Minibinder substitutions against a bacterial CoA-binding domain-containing protein

Target, the CoA-binding domain-containing protein: MGKKISNMNILFNLKSVAVIGASENEAKLGFHVMKSLTKGGFPGKIIPINPGSKEIMGLKTFPSIAELSYDIDLAIIVLPAKMVPAIFEECLTKGVKGIVLITAGFKEIDDPRGAELHQQLSKIVNKPHVPVMALIPLV

Starting binder: SEEEEEEEEEERREARKIVEEAARGRNEDIRFHFAGEPTPEDREFMAYIRPLLMRTLYDFVNN

All structures and binding effects here are computed rather than measured, and the predictions may be mistaken.

The first mutant carries E8Y and R31D. In the starting binder, the initial reference, Glu8 on helix 1 forms a salt bridge with target Lys28, and Arg31 on the strand makes a backbone hydrogen bond to target Leu135. The mutant is predicted to bind worse. Tyr8 lies against target Asn25, Ala27 and Lys28, hydrogen bonding to Asn25, while Asp31 pairs with the target backbone at Ala134 instead. Either the lost salt bridge or the altered pairing could contribute.

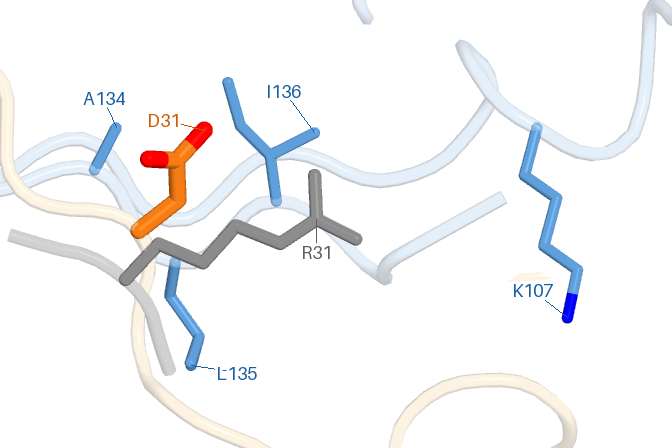
R31D with target Lys107, Ala134, Leu135 and Ile136; the old side chain is gray, the new one orange and the target blue. Each close-up shows one of several predicted models, with close polar atoms joined by dashes; a bond that most other predictions lack is treated as absent in the text.

Next come E7M, A15R and D59H. Binder Glu7 has no steady partner, Ala15 grazes target Leu138, and Asp59 on helix 2 brushes target His32, Lys35 and Ser36. Together they are expected to hurt badly, and the binder can no longer be placed reliably. Arginine may be too large for an alanine site, but the sparse original contacts explain little.

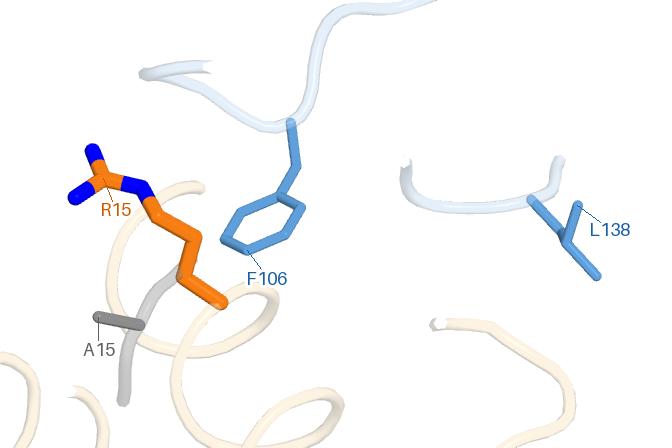
A15R with target Phe106 and Leu138.

Another mutant combines E7D, H33R and L57M. Binder Glu7 is unengaged, His33 rests on target Val125 and Met133 and pairs with the latter's backbone, and Leu57 skims target Leu29, Ile136 and Leu138. Predicted binding is worse. The binder shifts, with Asp7 still free, Met57 against target Leu29 and Leu135, and Arg33 on target Ile136. Losing the backbone pairing at 33 may be part of the cost.

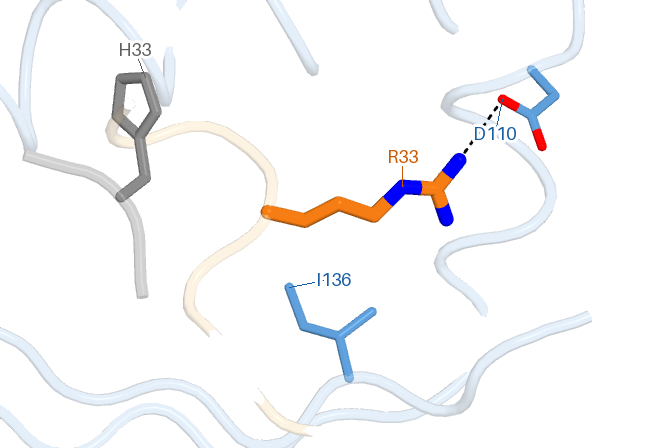
H33R with target Asp110 and Ile136, the old binder overlaid on the new pose.

E14S, L53Q and L57K alter binder Glu14, which lies on target Leu138, Leu53, which sits against target Val100 and Ile102, and the lightly engaged Leu57. This mutant is predicted to bind far worse, with no dependable placement. Polar and charged groups at 53 and 57 probably suit the hydrophobic target surface poorly.

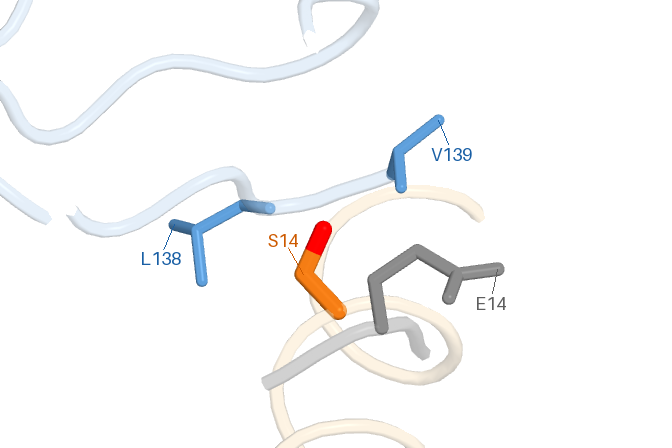
E14S with target Leu138 and Val139, the mutant overlaid on the earlier pose.

T56N and D59T both fall on helix 2. Binder Thr56 touches target His32 and Val33 and hydrogen bonds to Ser36, while Asp59 is marginal. The pair is expected to hurt greatly, leaving the binding mode uncertain. Threonine offers both a methyl and a hydroxyl, a combination asparagine may be unable to replace.

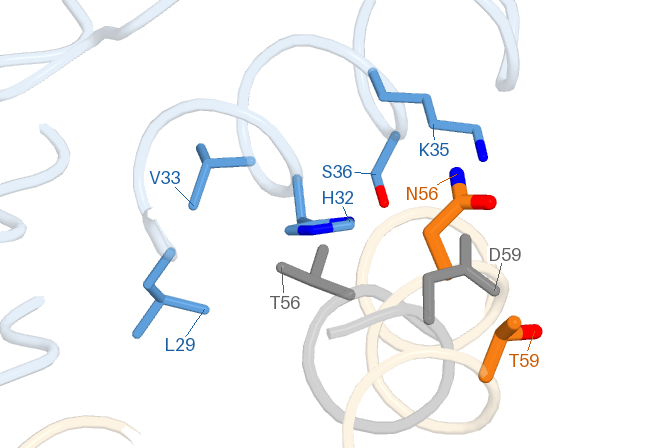
T56N and D59T with target Leu29, His32, Val33, Lys35 and Ser36, the mutant overlaid on the earlier pose.

R12S and L52Q accompany T56W. Binder Arg12 grazes target Glu26 and Ala27, Leu52 leans on target Ser36 and Leu37, and Thr56 holds its hydrogen bond to target Ser36. The mutant is predicted to bind worse, and no trustworthy arrangement emerges. Tryptophan could crowd the threonine site, and glutamine makes 52 more polar.

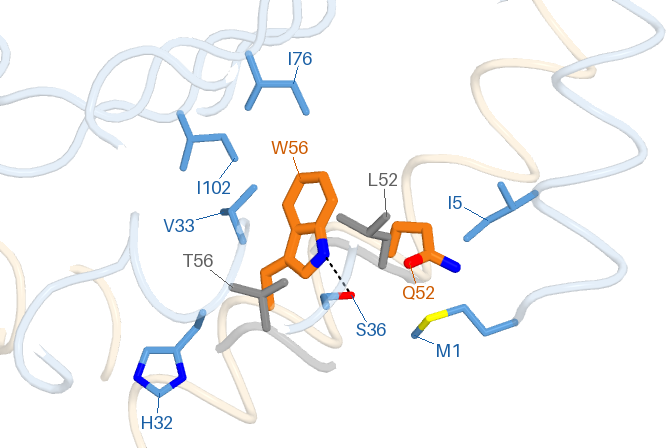
T56W and L52Q with target residues including His32, Val33, Ser36, Ile76 and Ile102.

F45L and L52Y change binder Phe45, which contacts target Leu74 and Val132, and Leu52, beside target Ser36 and Leu37. Predicted binding is about the same, so the reference stays. In a shifted pose, Leu45 keeps only target Leu74, while Tyr52 reaches target Leu37, Gly40 and Phe42 and makes a backbone hydrogen bond to Ser36. Gains and losses may cancel.

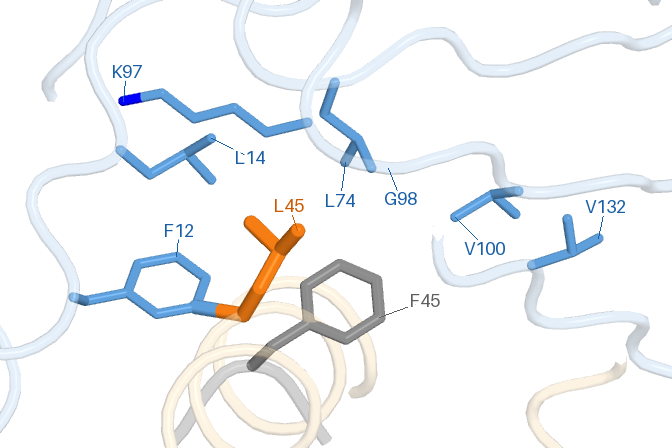
F45L with target residues including Phe12, Leu14, Leu74, Val100 and Val132.

F32Y, H33F and E44L replace binder Phe32, on target Ala134, His33, paired with target Met133, and Glu44, on target Phe12. They are expected to make little difference and are not kept. The binder moves, putting Tyr32 on target Val132, Leu44 on target Met8, and Phe33 among target Phe106, His118, Leu121 and Ala134. The new hydrophobic contacts perhaps offset the lost backbone pairing.

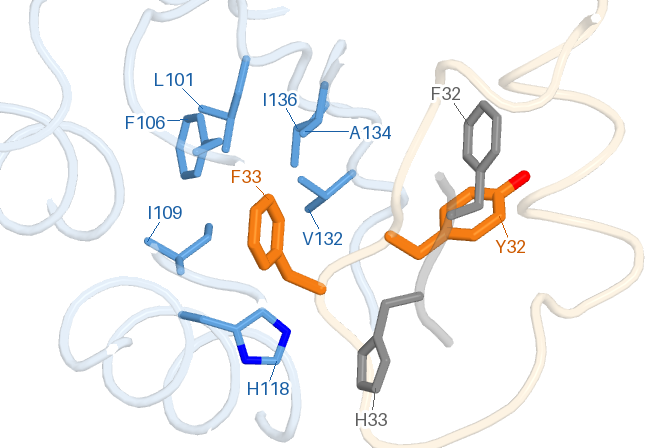
H33F and F32Y with target residues including Phe106, His118, Val132 and Ala134, the old binder overlaid on the new pose.

With E4W and L57F, aromatics replace binder Glu4, which lacks a steady contact, and Leu57, loosely near target Leu29. The mutant is predicted to bind about as well as the reference, which stands. The pose changes: Trp4 meets a target patch including Ile20, Pro51, Leu79 and Met83, and Phe57 meets target Leu29, Ile102 and Leu135. Why these additions bring no gain is unclear.

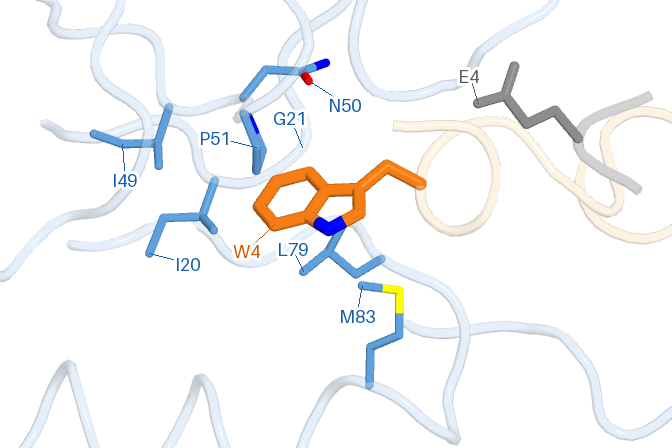
E4W with target residues including Ile20, Pro51, Leu79 and Met83, the old binder overlaid on the new pose.

E7F, E8Q and A35P involve the binder's free Glu7, its Glu8, bridged to target Lys28, and loop residue Ala35, just touching target Val130. This mutant is predicted to bind better and becomes the reference. Phe7 settles on target Pro80 and Ala104, while Gln8 and Pro35 make only light contact, and binder Glu4 takes over the bridge to target Lys28. The ring plausibly covers nonpolar surface without the charge pair being sacrificed, though no substitution is isolated.

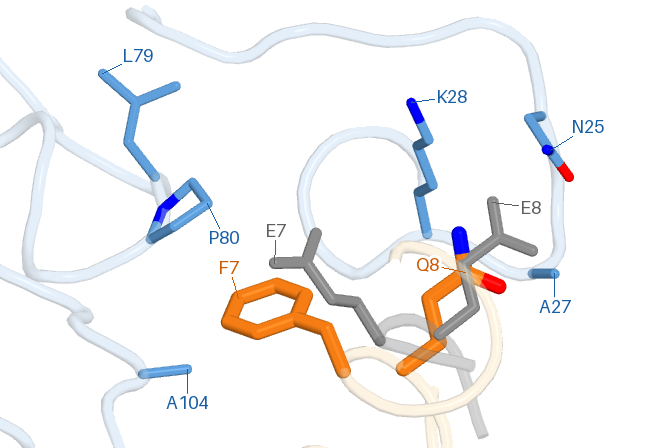
E7F and E8Q with target Asn25, Ala27, Lys28, Leu79, Pro80 and Ala104.

I30Y and T56Q act on binder Ile30, a loop residue against target Ile136, and Thr56, beside target His32, Val33 and Ser36. The mutant is predicted to bind much worse, and its position is unresolved. Thr56 has now been replaced in several unfavorable mutants, suggesting a need for its compact shape, although other substitutions were always present.

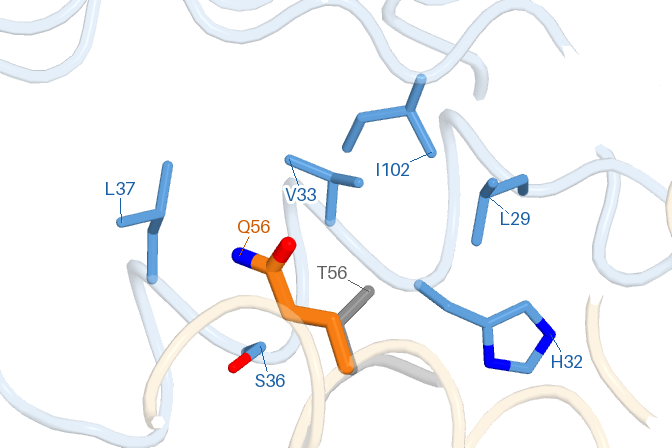
T56Q with target Leu29, His32, Val33, Ser36, Leu37 and Ile102.

A15R and D59H return, this time with E41S. Contacts are faint throughout: binder Ala15 with target Leu138, Glu41 with target Leu11 and Phe12, and Asp59 with target His32 and Ser36. The set is expected to hurt severely, and no reliable complex forms in the prediction. The recurrence casts suspicion on A15R or D59H without separating them.

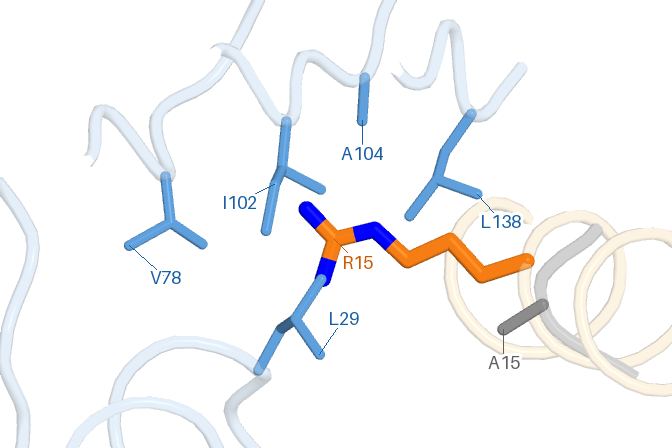
A15R with target Leu29, Val78, Ile102, Ala104 and Leu138, the mutant overlaid on the earlier pose.

E44Q, F45Y and I49S lie along helix 2. Binder Glu44 touches target Leu11 and Phe12, Phe45 touches target Phe12, Leu74, Val132 and Met133, and Ile49 touches target Val100. Binding is predicted to be far worse. Gln44 retains target Phe12, Tyr45 contacts only target Leu14 and Leu74, and Ser49 hardly reaches target Val100. Hydroxyl groups and a shorter side chain at 49 probably fit this oily patch poorly.

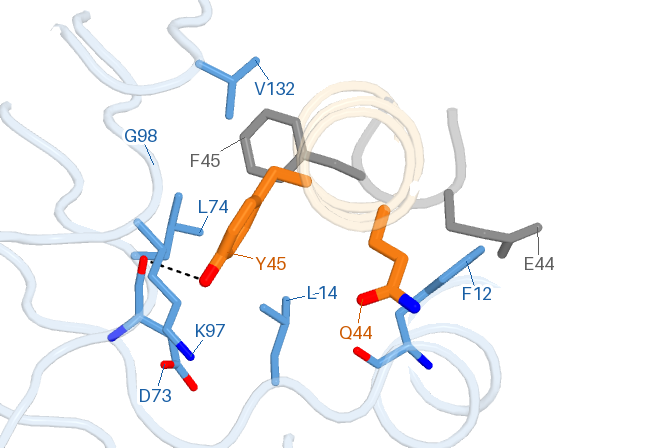
F45Y and E44Q with target residues including Phe12, Leu14, Leu74 and Val132.

Y48W and L53V change binder Tyr48, resting on target Phe12, and Leu53, against target Val100, Ile102 and Ile136. The pair is expected to help and is carried into the new reference. Trp48 spans target Phe12, Leu14, Leu37, Phe42 and Leu74, and Val53 meets target Met133 and Leu135. The binder shifts, and its His33 now pairs with the target backbone at Val132. The larger ring likely fills a hydrophobic pocket, with the smaller valine perhaps easing the move.

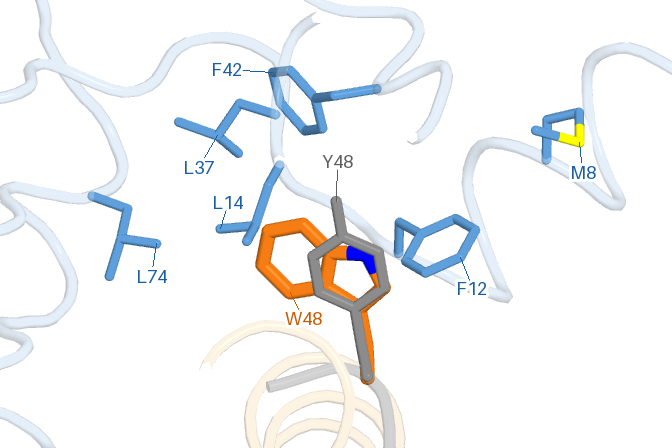
Y48W with target Met8, Phe12, Leu14, Leu37, Phe42 and Leu74.

F32Q, H33F and L52Y are tried on this background. Binder Phe32 lies on target Met133, and Leu52 on target Ser36 and Leu37. Binder His33 touches target Val125 and Pro128 and hydrogen bonds to Asn126 and the Val132 backbone. The mutant is predicted to bind far worse. The pose moves, Gln32 makes scant contact, Phe33 turns to target His118, Leu121, Ala134 and Ile136, and Tyr52 bonds to the target's Val33 backbone. H33F and L52Y each appeared in neutral mutants, so the cost may come from F32Q or from disrupting His33's newer bonds.

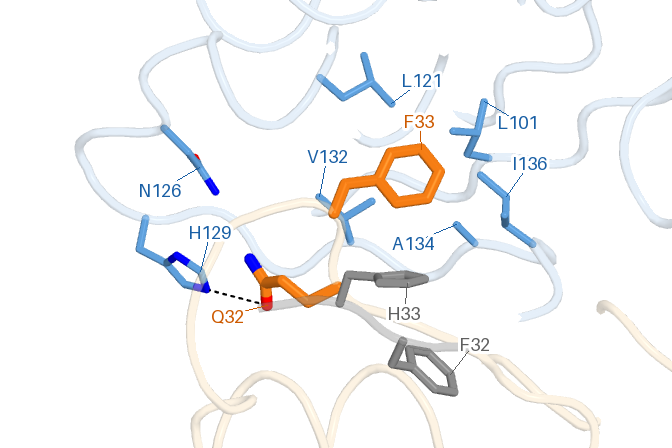
H33F and F32Q with target residues including Leu121, Asn126, Val132 and Ala134, the old binder overlaid on the new pose.

E10D, R12K and E28W come next. Binder Glu10 lies along target Gly105 and Phe106, bonding to the Phe106 backbone despite the nearby like charge of Glu108. Binder Arg12 bonds to the target's Ala27 backbone, and Glu28 is free. These substitutions are expected to hurt a great deal. Asp10 only brushes the target, and neither Lys12 nor Trp28 finds a steady partner. Charge is conserved at 10 and 12, so reach and hydrogen-bond geometry probably matter.

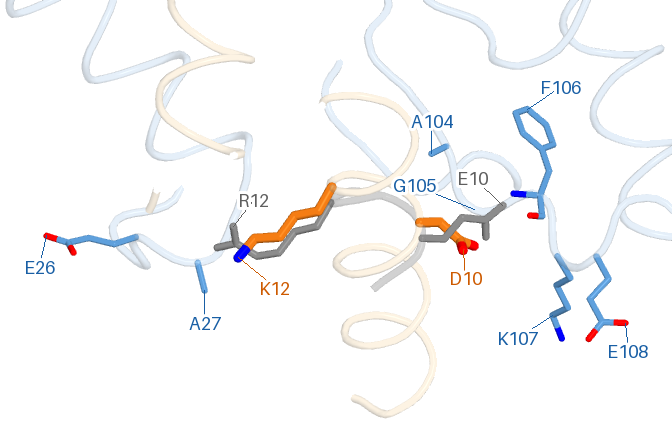
E10D and R12K with target residues including Ala27, Gly105, Phe106 and Glu108.

E11L, P40E and N63Q replace binder Glu11, against target Leu29 and Ala104, the unengaged Pro40, and Asn63, which touches target His32 and bonds to the Glu26 backbone. The mutant is predicted to bind better and takes over as the reference. Leu11 keeps both contacts and adds target Thr103, Glu40 stays free, and Gln63 hydrogen bonds to target His32. Removing a charge from a nonpolar site is a plausible cause, though the three are not tested separately.

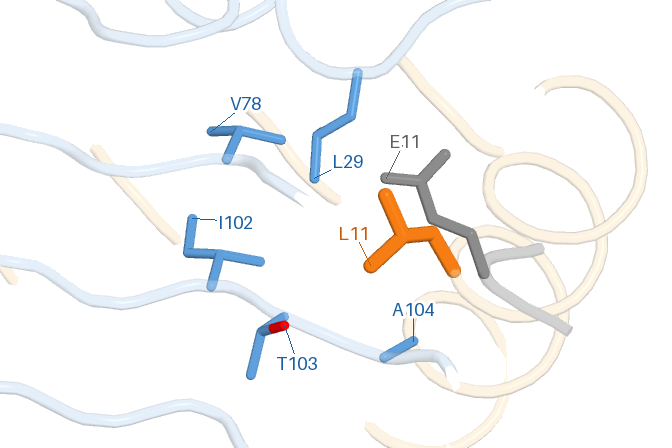
E11L with target Leu29, Val78, Ile102, Thr103 and Ala104.

F32T, V53L and F60V alter binder Phe32 and Val53, both on target Met133, and Phe60, against target Lys28, Leu29 and His32. Predicted binding is much worse. Thr32 makes only glancing contact, Leu53 adds target Val100, and Val60 loses target Lys28, while binder Leu57 leaves target Leu29. Giving up the aromatic rings probably leaves hydrophobic surface poorly covered.

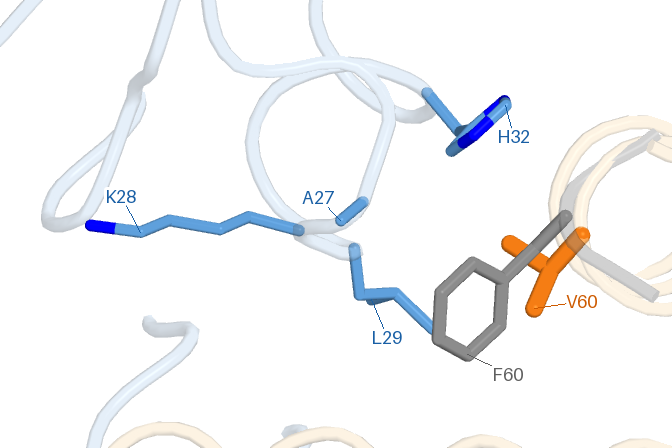
F60V with target Ala27, Lys28, Leu29 and His32.

Q8L, E10Y and H33V each replace a hydrogen-bonding residue. Binder Gln8 bonds to the target backbone at Leu29, Glu10 at Gly105 and Phe106, and His33 at Val125 and Val132, as well as to Asn126. The mutant is predicted to bind far worse. In a displaced pose, Leu8 touches target Lys28, Tyr10 target Lys107 and Ile136, and Val33 target Val132, Ala134 and Leu138, with a backbone bond to His118. These contacts apparently cannot make up for the lost polar network.

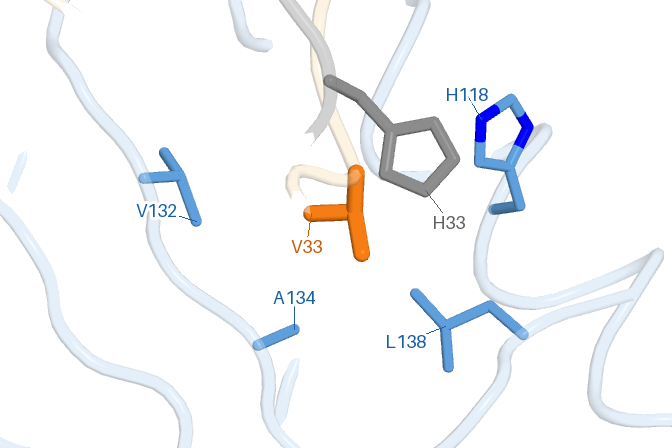
H33V with target His118, Val132, Ala134 and Leu138, the old binder overlaid on the new pose.

The best design carries E7F, E8Q, E11L, A35P, P40E, Y48W, L53V and N63Q. It is predicted to bind far better than the start, with a confidently modelled interface.

Final binder: SEEEEEFQEELRREARKIVEEAARGRNEDIRFHFPGEPTEEDREFMAWIRPLVMRTLYDFVNQ

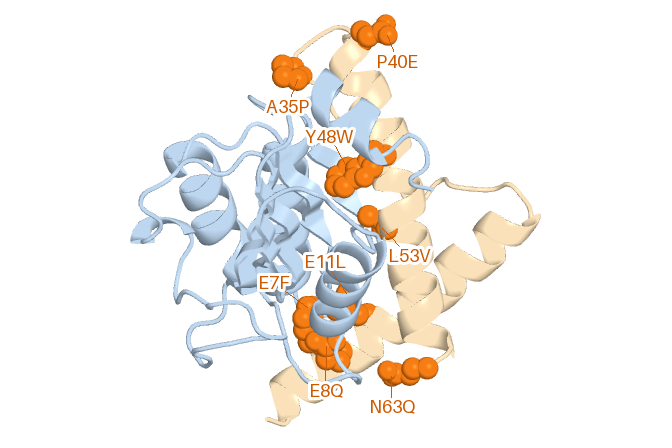
The final complex, with the target pale blue, the binder pale orange and side chains that differ from the start as orange spheres.

The predictions favor a hydrophobic face on binder helix 2: Trp48 among target Leu14, Leu37, Phe42 and Leu74, nonpolar residues at 45, 49, 53 and 57 over target Leu74, Val100, Met133, Leu135 and Leu29, and Phe60 against target Leu29 and His32. Compact Thr56 supplies a hydrogen bond to target Ser36. On binder helix 1, they favor Phe7 and Leu11 around target Ala104, flanked by Gln8, Glu10 and Arg12 bonding to target loop backbones and Glu4 pairing with target Lys28. The binder strand does best paired with target Val132 and Ala134, with an aromatic at 32 and His33 reaching target Asn126.

They disfavor polar residues in the hydrophobic face, replacing Thr56, shrinking Phe32 or Phe60, altering the hydrogen-bonding side chains at 10, 12 and 33, and combining A15R with D59H. Because every mutant carries several substitutions, each single-position preference remains an inference.